Student: The target is a GntR family DNA-binding transcriptional regulator from Alphaproteobacteria: MAKEISKQLTEMIVRGTYRPGDRLDEQSLADQFSVSRTPVREAIVKLASAGLVQLRPRRSALVRRMSEAELSEAFEAMGEIEGLCASYAAQRLSEAQRLRLKALMQISEQACRDGDATQAQDMDNEFHELIHSGVRNWMITSVARETRLKVSPYSAIGFIFDSEVIDLSVPHKQHCAIADAILAGDAAAARSLMVEHVGHNYLTLQELLSQAQRHSGTSLFENEED

The starting nanobody, numbered sequentially like the target, is: EVQLVESGGGVVQPGRSLRLSCAASGFTISLSYMHWVRQAPGKGLEWIGNIKLLGTTDYNPSLKSLVTISRDDSTNTLYLQMNSLRAEDTAIYYCARAKTSFWREVLRGGMDYWGKGTLVTVSS

Predicted structure:
């Protein structure tokens, strides 16, 4: 029970239902999942050990906030790790996975035309997961998935904001370029394009966070002076 | 034409198992997010679980120990295996296609196609 609750709570964080700094109320979550508080508490502790949640003595847990420096370092690391995964996938995807990658790019294109941010986020997750599954190295895959998960509450912000600020066709075109390099077996190009893609996502995120702070005055970054 | 046809429902005794099928036509189920949902008499929709594009599954935490979702890509068919059935499992069971794997969007009307459902009655 606690494992499935932790999966669903992770999904809610990744989808932006709970954002960095939001409180995770045990009773509210127990009611929402139709379960007792005990497995909810266990799930929250599990997410804290995974780095998604910050436990607080005698207070509700919070979705973890990162400092600007921490977020910058996380995206730099993610770029290198995801780039490595793309280079391995260029050489190691099976024929079935290559067909799936082609199909996924077509589905993703439709999501961009529809302007459906939730579908676009699903396509982004499917794209990176397909690449990770094609790496054929369990340790690299584990590190890539863990890294992507840790930044996901911030990455999600790029899918939640108004579509007029975010052009969903830009990340889709970047995915297509990476996919083309992978399908061509060009490991070096796949790596470079993925690193550039992750870097662009970080710059977009910086702009969105800056705009959010100007409009609300609320920072999503951890306060380093605390 | 997109169609989803559920089958395998009926009257079963408590504690028994039942396997529901959903035959899909007009699209490839492995390229879509497929969900099972149910509606008990006088209640709203309850999400059971999904199967994602790469075959991984997510479940409603309250039902996880009782259900298993699978698909057969060669027959374009989605399955729901239910075990240790209880009276409260009496409901109409629907399979659905959605644009998202996210259950909150599915329950908010994010299904683009769903079937007529199949009734499961659990009674002694």
């Amino acid at each position: 029970m606690a494992k499935e609750i932790s999966k669903q709570l992770t999904e809610m964080i990744v989808r932006g239902t709970y954002r960095p700094g939001d409180r995770l109320d045990e009773q509210s979550l127990a009611d929402q999942f139709s379960v007792s508080r005990t497995p909810v508490r266990e799930a929250i502790v599990k997410l804290a050990s995974a780095g998604l949640v910050q436990l607080r003595p005698r207070r509700s847990a919070l979705v973890r906030r990162m400092s600007e420096a921490e977020l910058s370092e996380a995206f730099e690391a993610m770029g290198e790790i995801e780039g490595l995964c793309a280079s391995y996938a260029a050489q190691r995807l099976s024929e079935a996975q290559r067909l799936r990658l082609k199909a996924l790019m077509q589905i993703s294109e439709q999501a961009c035309r529809d302007g459906d941010a939730t579908q676009a986020q699903d396509m982004d997750n499917e794209f990176h997961e397909l690449i990770h599954s094609g790496v054929r190295n369990w340790m690299i895959t584990s590190v890539a998935r863990e890294t992507r998960l840790k930044v996901s509450p911030y990455s999600a912000i790029g899918f939640i904001f108004d579509s007029e600020v975010i052009d969903l066709s830009v990340p889709h075109k970047q995915h297509c370029a990476i996919a083309d390099a992978i399908l061509a077996g060009d490991a070096a190009a796949a790596r470079s394009l993925m690193v550039e893609h992750v870097g662009h996502n970080y710059l977009t995120l910086q702009e969105l966070l800056s705009q959010a702070q100007r409009h609300s005055g609320t920072s999503l970054f951890e306060n380093e002076e605390d | 034409e997109v169609q989803l046809v559920e089958s395998g429902g009926g009257v079963v005794q408590p504690g028994r198992s039942l396997r529901l099928s959903c035959a899909a036509s007009g699209f490839t189920i492995s390229l879509s997010y497929m969900h099972w949902v149910r509606q008990a008499p006088g209640k709203g929709l309850e999400w059971i679980g999904n199967i994602k594009l790469l075959g991984t599954t997510d479940y409603n935490p309250s039902l996880k120990s009782l259900v298993t979702i699978s698909r057969d890509d060669s027959t374009n068919t989605l399955y729901l295996q239910m075990n240790s059935l209880r009276a409260e499992d009496t409901a109409i069971y629907y399979c659905a296609r959605a644009k998202t794997s996210f259950w909150r969007e599915v329950l908010r009307g994010g299904m683009d196609y769903w079937g007529k459902g199949t009734l499961v009655t659990v009674s002694s």

Tutor: All structures and outcomes here are predicted rather than measured, so real binding may differ.

Student: What is your verdict on p.Leu31Val/p.Leu54Phe/p.Tyr59Val/p.Thr100Asp in the nanobody: a help, a hindrance, or neither?

Tutor: A predicted hindrance, so the starting design remains the current lead. There, binder Leu54 rests against target Arg100, Glu129 and Leu130, and binder Thr100 hydrogen-bonds to target Asp122. The variant has no reliable placement. Its new aspartate might repel Asp122, but any of the four changes could be responsible.

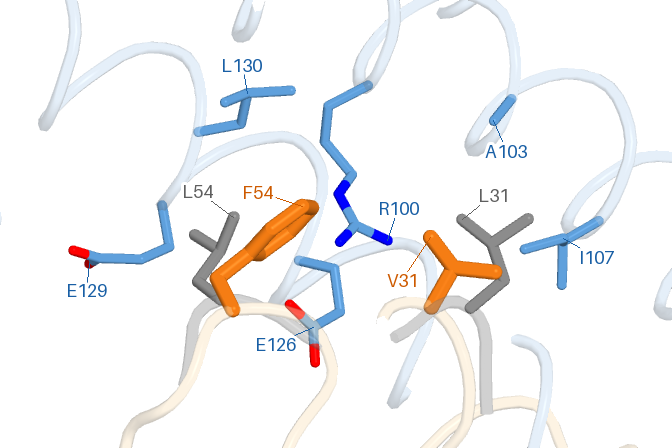
Changes p.Leu31Val/p.Leu54Phe are overlaid on the earlier pose near target Arg100, Ala103 and Leu130, with old side chains gray, new ones orange and target residues blue. Dashes in these pictures mark polar contacts in a single prediction; some don't hold up in repeat predictions, and the text doesn't count them.

Student: What's the effect of p.Thr100Gln/p.Trp103His on binding?

Tutor: Negative, as modelled. In the current lead, binder Thr100 and Trp103 hydrogen-bond to target Asp122 and Gln8, respectively. Both replacements can form hydrogen bonds, but their different reach may not suit these partners. The variant's position is too uncertain to tell.

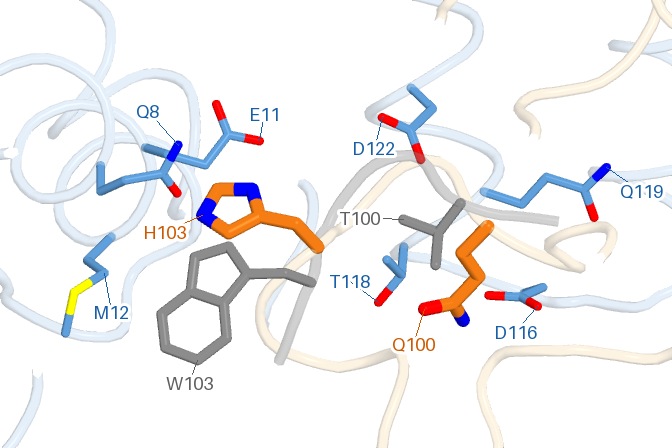
Changes p.Thr100Gln/p.Trp103His are overlaid on the earlier pose beside target Gln8, Thr118 and Asp122.

Student: Can p.Ser30Asp/p.Phe102His be regarded as beneficial for engaging the target?

Tutor: No, it is predicted to be detrimental. Binder Ser30 bonds through its backbone to target Arg100, while binder Phe102 lies against target Glu11 and Arg15. No dependable pose emerges after the changes. Histidine may cover those side chains' carbon stretches less well, though its effect is not isolated.

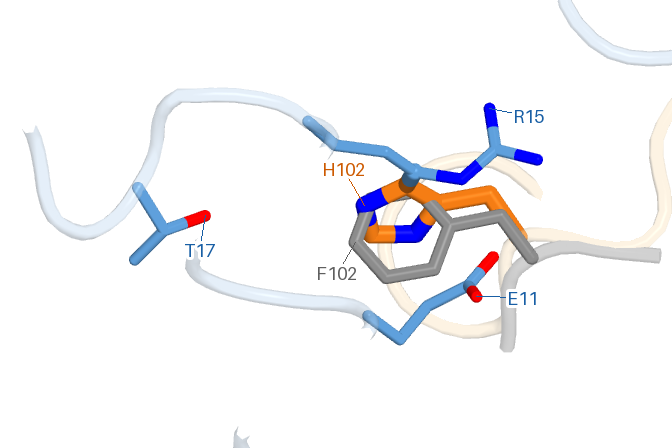
Change p.Phe102His is shown with target Glu11, Arg15 and Thr17.

Student: How would you categorise p.Thr28Asp/p.Ser101Ala: affinity-enhancing, affinity-reducing, or affinity-neutral?

Tutor: Affinity-reducing, by prediction. Binder Thr28 has no stable target partner, but Ser101 hydrogen-bonds to target Arg15 and Asp122. Alanine lacks the hydroxyl, which might matter in this design, although the variant cannot be placed with confidence.

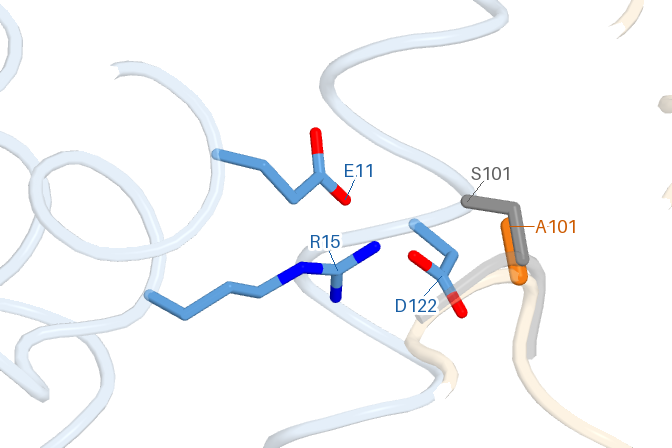
Change p.Ser101Ala is shown with target Glu11, Arg15 and Asp122.

Student: What do you predict for complex formation with p.Asp58Phe/p.Thr100Tyr?

Tutor: It is predicted to be strongly favoured, and this becomes the current lead. In CDR2, Asp58 has a salt bridge to target Lys7 but sits near the like-charged target Glu4. Phe58 instead packs against target Lys7 and Glu11, plausibly relieving repulsion. In CDR3, Tyr100 trades threonine's hydrogen bond with target Asp122 for one with Asp116, and lies against Thr118 and Gln119.

Elsewhere, binder Lys52 gains a salt bridge to target Glu11, while binder Lys99 loses one to target Asp114. Neither change can take sole credit.

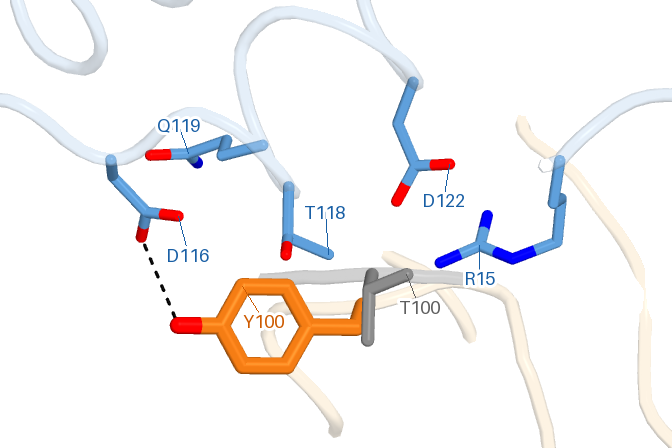
Change p.Thr100Tyr is shown with target Asp116, Thr118, Gln119 and Asp122.

Student: Is p.Lys52Arg/p.Phe102Leu a help, a hindrance, or neither?

Tutor: A major hindrance, as computed, so the current lead stands. Binder Lys52 pairs with target Glu11, and binder Phe102 covers target Glu11, Met12 and Arg15. The replacements preserve charge and hydrophobicity, yet yield no trustworthy pose. The contacts do not explain so large a drop.

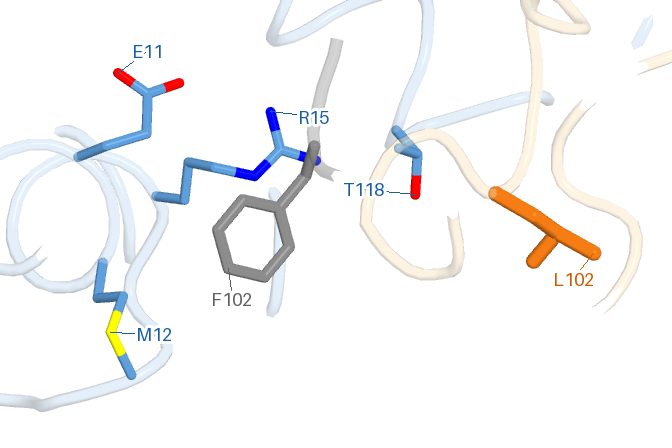
Change p.Phe102Leu is overlaid on the earlier pose beside target Glu11, Met12 and Arg15.

Student: What's the effect of p.Thr28Asp/p.Ser101Ala on the current lead?

Tutor: Positive, in the prediction, and both changes carry forward. Binder Asp28 makes no lasting target contact, while Ala101 gives up the side-chain hydrogen bonds but keeps the backbone bond to target Asp122. No new contact explains the gain. Since the same pair harms the starting design, perhaps binder Phe58 and Tyr100 make the hydroxyl dispensable.

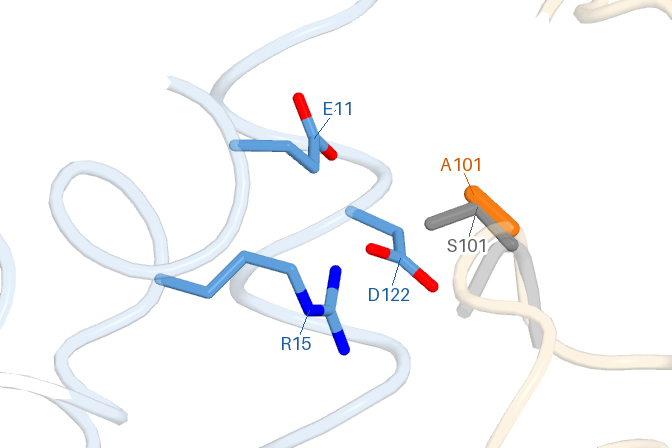
Change p.Ser101Ala appears beside target Glu11, Arg15 and Asp122.

Student: Can p.Leu54Asp/p.Lys99Leu be regarded as beneficial?

Tutor: No, it is expected to be highly detrimental, with no reliable pose. Aspartate puts a negative charge where binder Leu54 meets target Glu129 and Leu130. Replacing binder Lys99 removes the charge behind its salt bridge, now with target Asp116. Either could account for the loss.

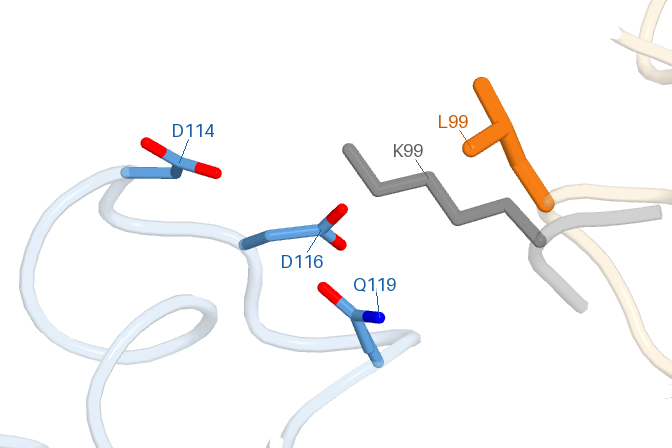
Change p.Lys99Leu is overlaid on the earlier pose near target Asp114, Asp116 and Gln119.

Student: How would you categorise p.Phe58Tyr/p.Phe102Gly for affinity?

Tutor: Sharply affinity-reducing, as modelled. Binder Phe58 lies against target Lys7, Gln8 and Glu11, and binder Phe102 against target Glu11, Met12 and Arg15. The variant sits differently, with neither replacement keeping a steady contact. Glycine removes packing surface and may loosen the loop, but tyrosine's hydroxyl could also contribute.

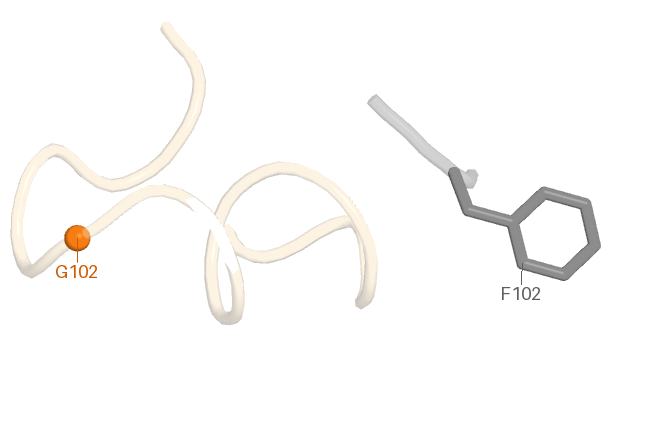
Change p.Phe102Gly is shown with the old binder overlaid on the new pose and no target residue near enough to draw.

Student: What do you predict for complex formation with p.Ser30Thr/p.Phe102Trp?

Tutor: It is predicted to be strongly disfavoured. Binder Ser30 hydrogen-bonds to target Arg100 through both backbone and side chain, and Thr30 keeps neither bond. Binder Trp102 meets target Glu76 and Val195, a different patch from phenylalanine's. Extra bulk at either position may spoil the original fit.

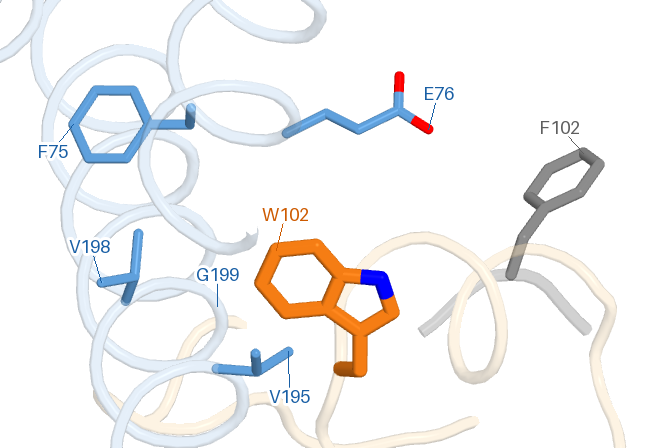
Change p.Phe102Trp is shown near target Glu76 and Val195, with the old binder overlaid on the new pose.

Student: What is your verdict on p.Thr57Asp/p.Tyr100Ser?

Tutor: A large predicted hindrance, leaving the pose unresolved. Binder Thr57 bonds to target Lys7 through its backbone, which aspartate could in principle also do. Serine, however, is probably too short to span target Asp116, Thr118 and Gln119 as Tyr100 does. The two effects cannot be separated here.

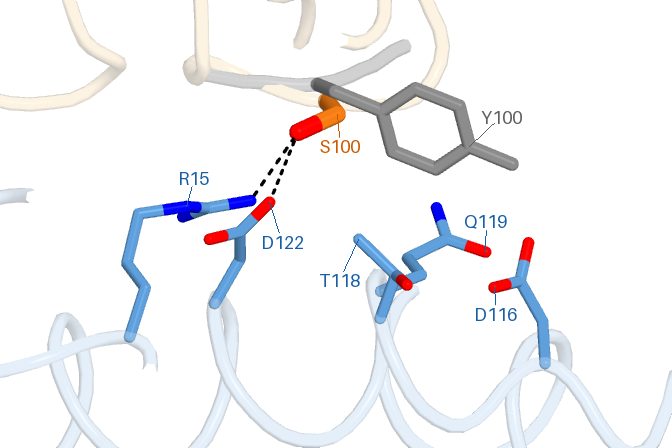
Change p.Tyr100Ser is shown with target Asp116, Thr118 and Gln119.

Student: What's the effect of p.Lys52Arg/p.Phe102Leu/p.Met111Leu/p.Asp112Ser?

Tutor: Positive, as computed, making this the current lead. Binder Arg52 keeps the salt bridge to target Glu11, despite lying near the positive target Arg15. Binder Leu102 still covers Glu11 and Arg15 but loses target Met12, and binder Glu105 gains contact with target Thr118.

Binder positions 111 and 112 have no steady target contact before or after. They may shape CDR3 to accommodate the previously harmful p.Lys52Arg/p.Phe102Leu, but Asp28 and Ala101 are also new since that variant.

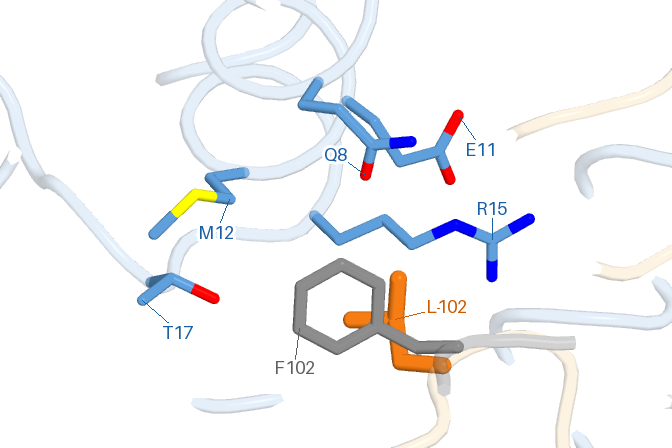
Change p.Phe102Leu is shown with target Glu11, Met12 and Arg15.

Student: Can p.Tyr100Asp/p.Ala101Ile be regarded as beneficial for engagement?

Tutor: No, it is predicted to be very detrimental, and no convincing complex emerges. Aspartate replaces the ring that lies against target Asp116, Thr118 and Gln119, bringing negative charge to an acidic patch. Isoleucine might also crowd the backbone bond between binder Ala101 and target Asp122.

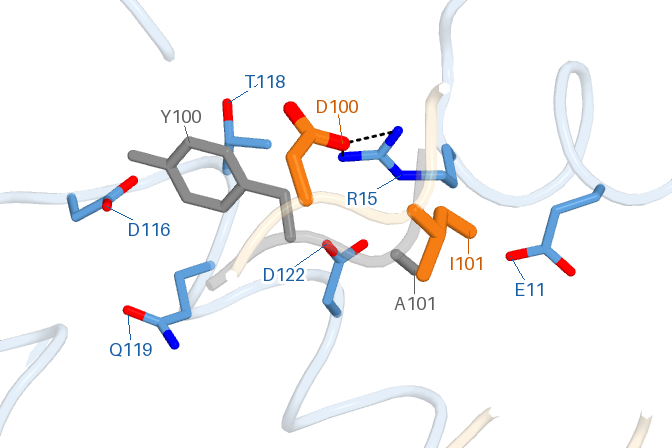
Changes p.Tyr100Asp/p.Ala101Ile are shown with target Arg15, Asp116 and Asp122.

Student: Is p.Tyr33Ser/p.Arg104Asn affinity-enhancing, affinity-reducing, or affinity-neutral?

Tutor: Strongly affinity-reducing, by prediction. Binder Tyr33 rests against target Asp122, Met123 and Glu126, hydrogen-bonding to the last, while binder Arg104 bonds to target Thr17. The shorter replacements probably cannot reach these partners, though their placement is uncertain.

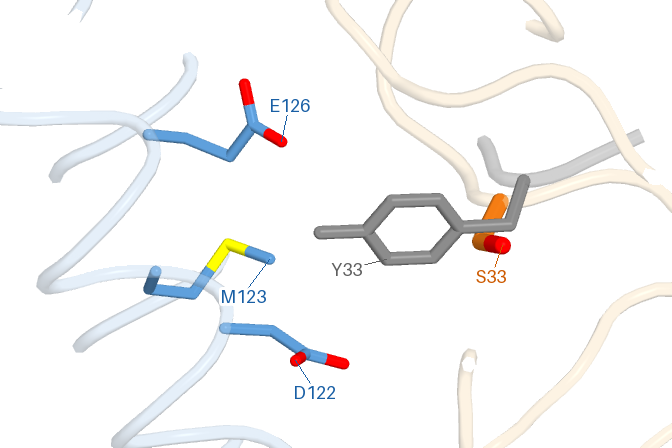
Change p.Tyr33Ser is shown with target Asp122, Met123 and Glu126.

Student: Which design comes out best overall?

Tutor: The one carrying p.Thr28Asp/p.Lys52Arg/p.Asp58Phe/p.Thr100Tyr/p.Ser101Ala/p.Phe102Leu/p.Met111Leu/p.Asp112Ser. It is predicted to be far better than the start, with a confidently modelled interface: EVQLVESGGGVVQPGRSLRLSCAASGFDISLSYMHWVRQAPGKGLEWIGNIRLLGTTFYNPSLKSLVTISRDDSTNTLYLQMNSLRAEDTAIYYCARAKYALWREVLRGGLSYWGKGTLVTVSS

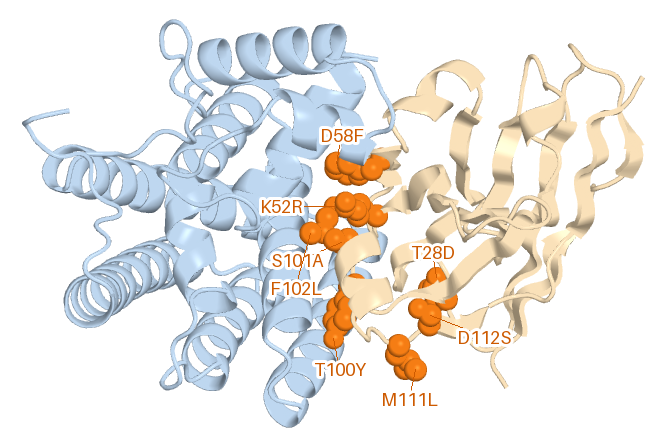
The whole final complex shows the target in pale blue, the binder in pale orange and the changed side chains as orange spheres.

Student: What does this target want from a binder?

Tutor: The predictions favour aromatic side chains at binder positions 58 and 100 together: phenylalanine against the target helix bearing Lys7 and Glu11, and tyrosine reaching target Asp116. They also favour keeping binder Tyr33 against target Glu126, hydrophobic Leu54 against target Leu130, small Ser30 by target Arg100, and positive charges at binder 52 and 99 facing target Glu11 and Asp116. Binder 101 appears to suit a small residue, and 102 phenylalanine or leucine, depending on the surrounding sequence.

They disfavour variants with aspartate at binder 54 or 100, serine replacing Tyr33 or Tyr100, or glycine, histidine or tryptophan at 102. These are inferences from grouped changes, and a pair that harms one design can help another.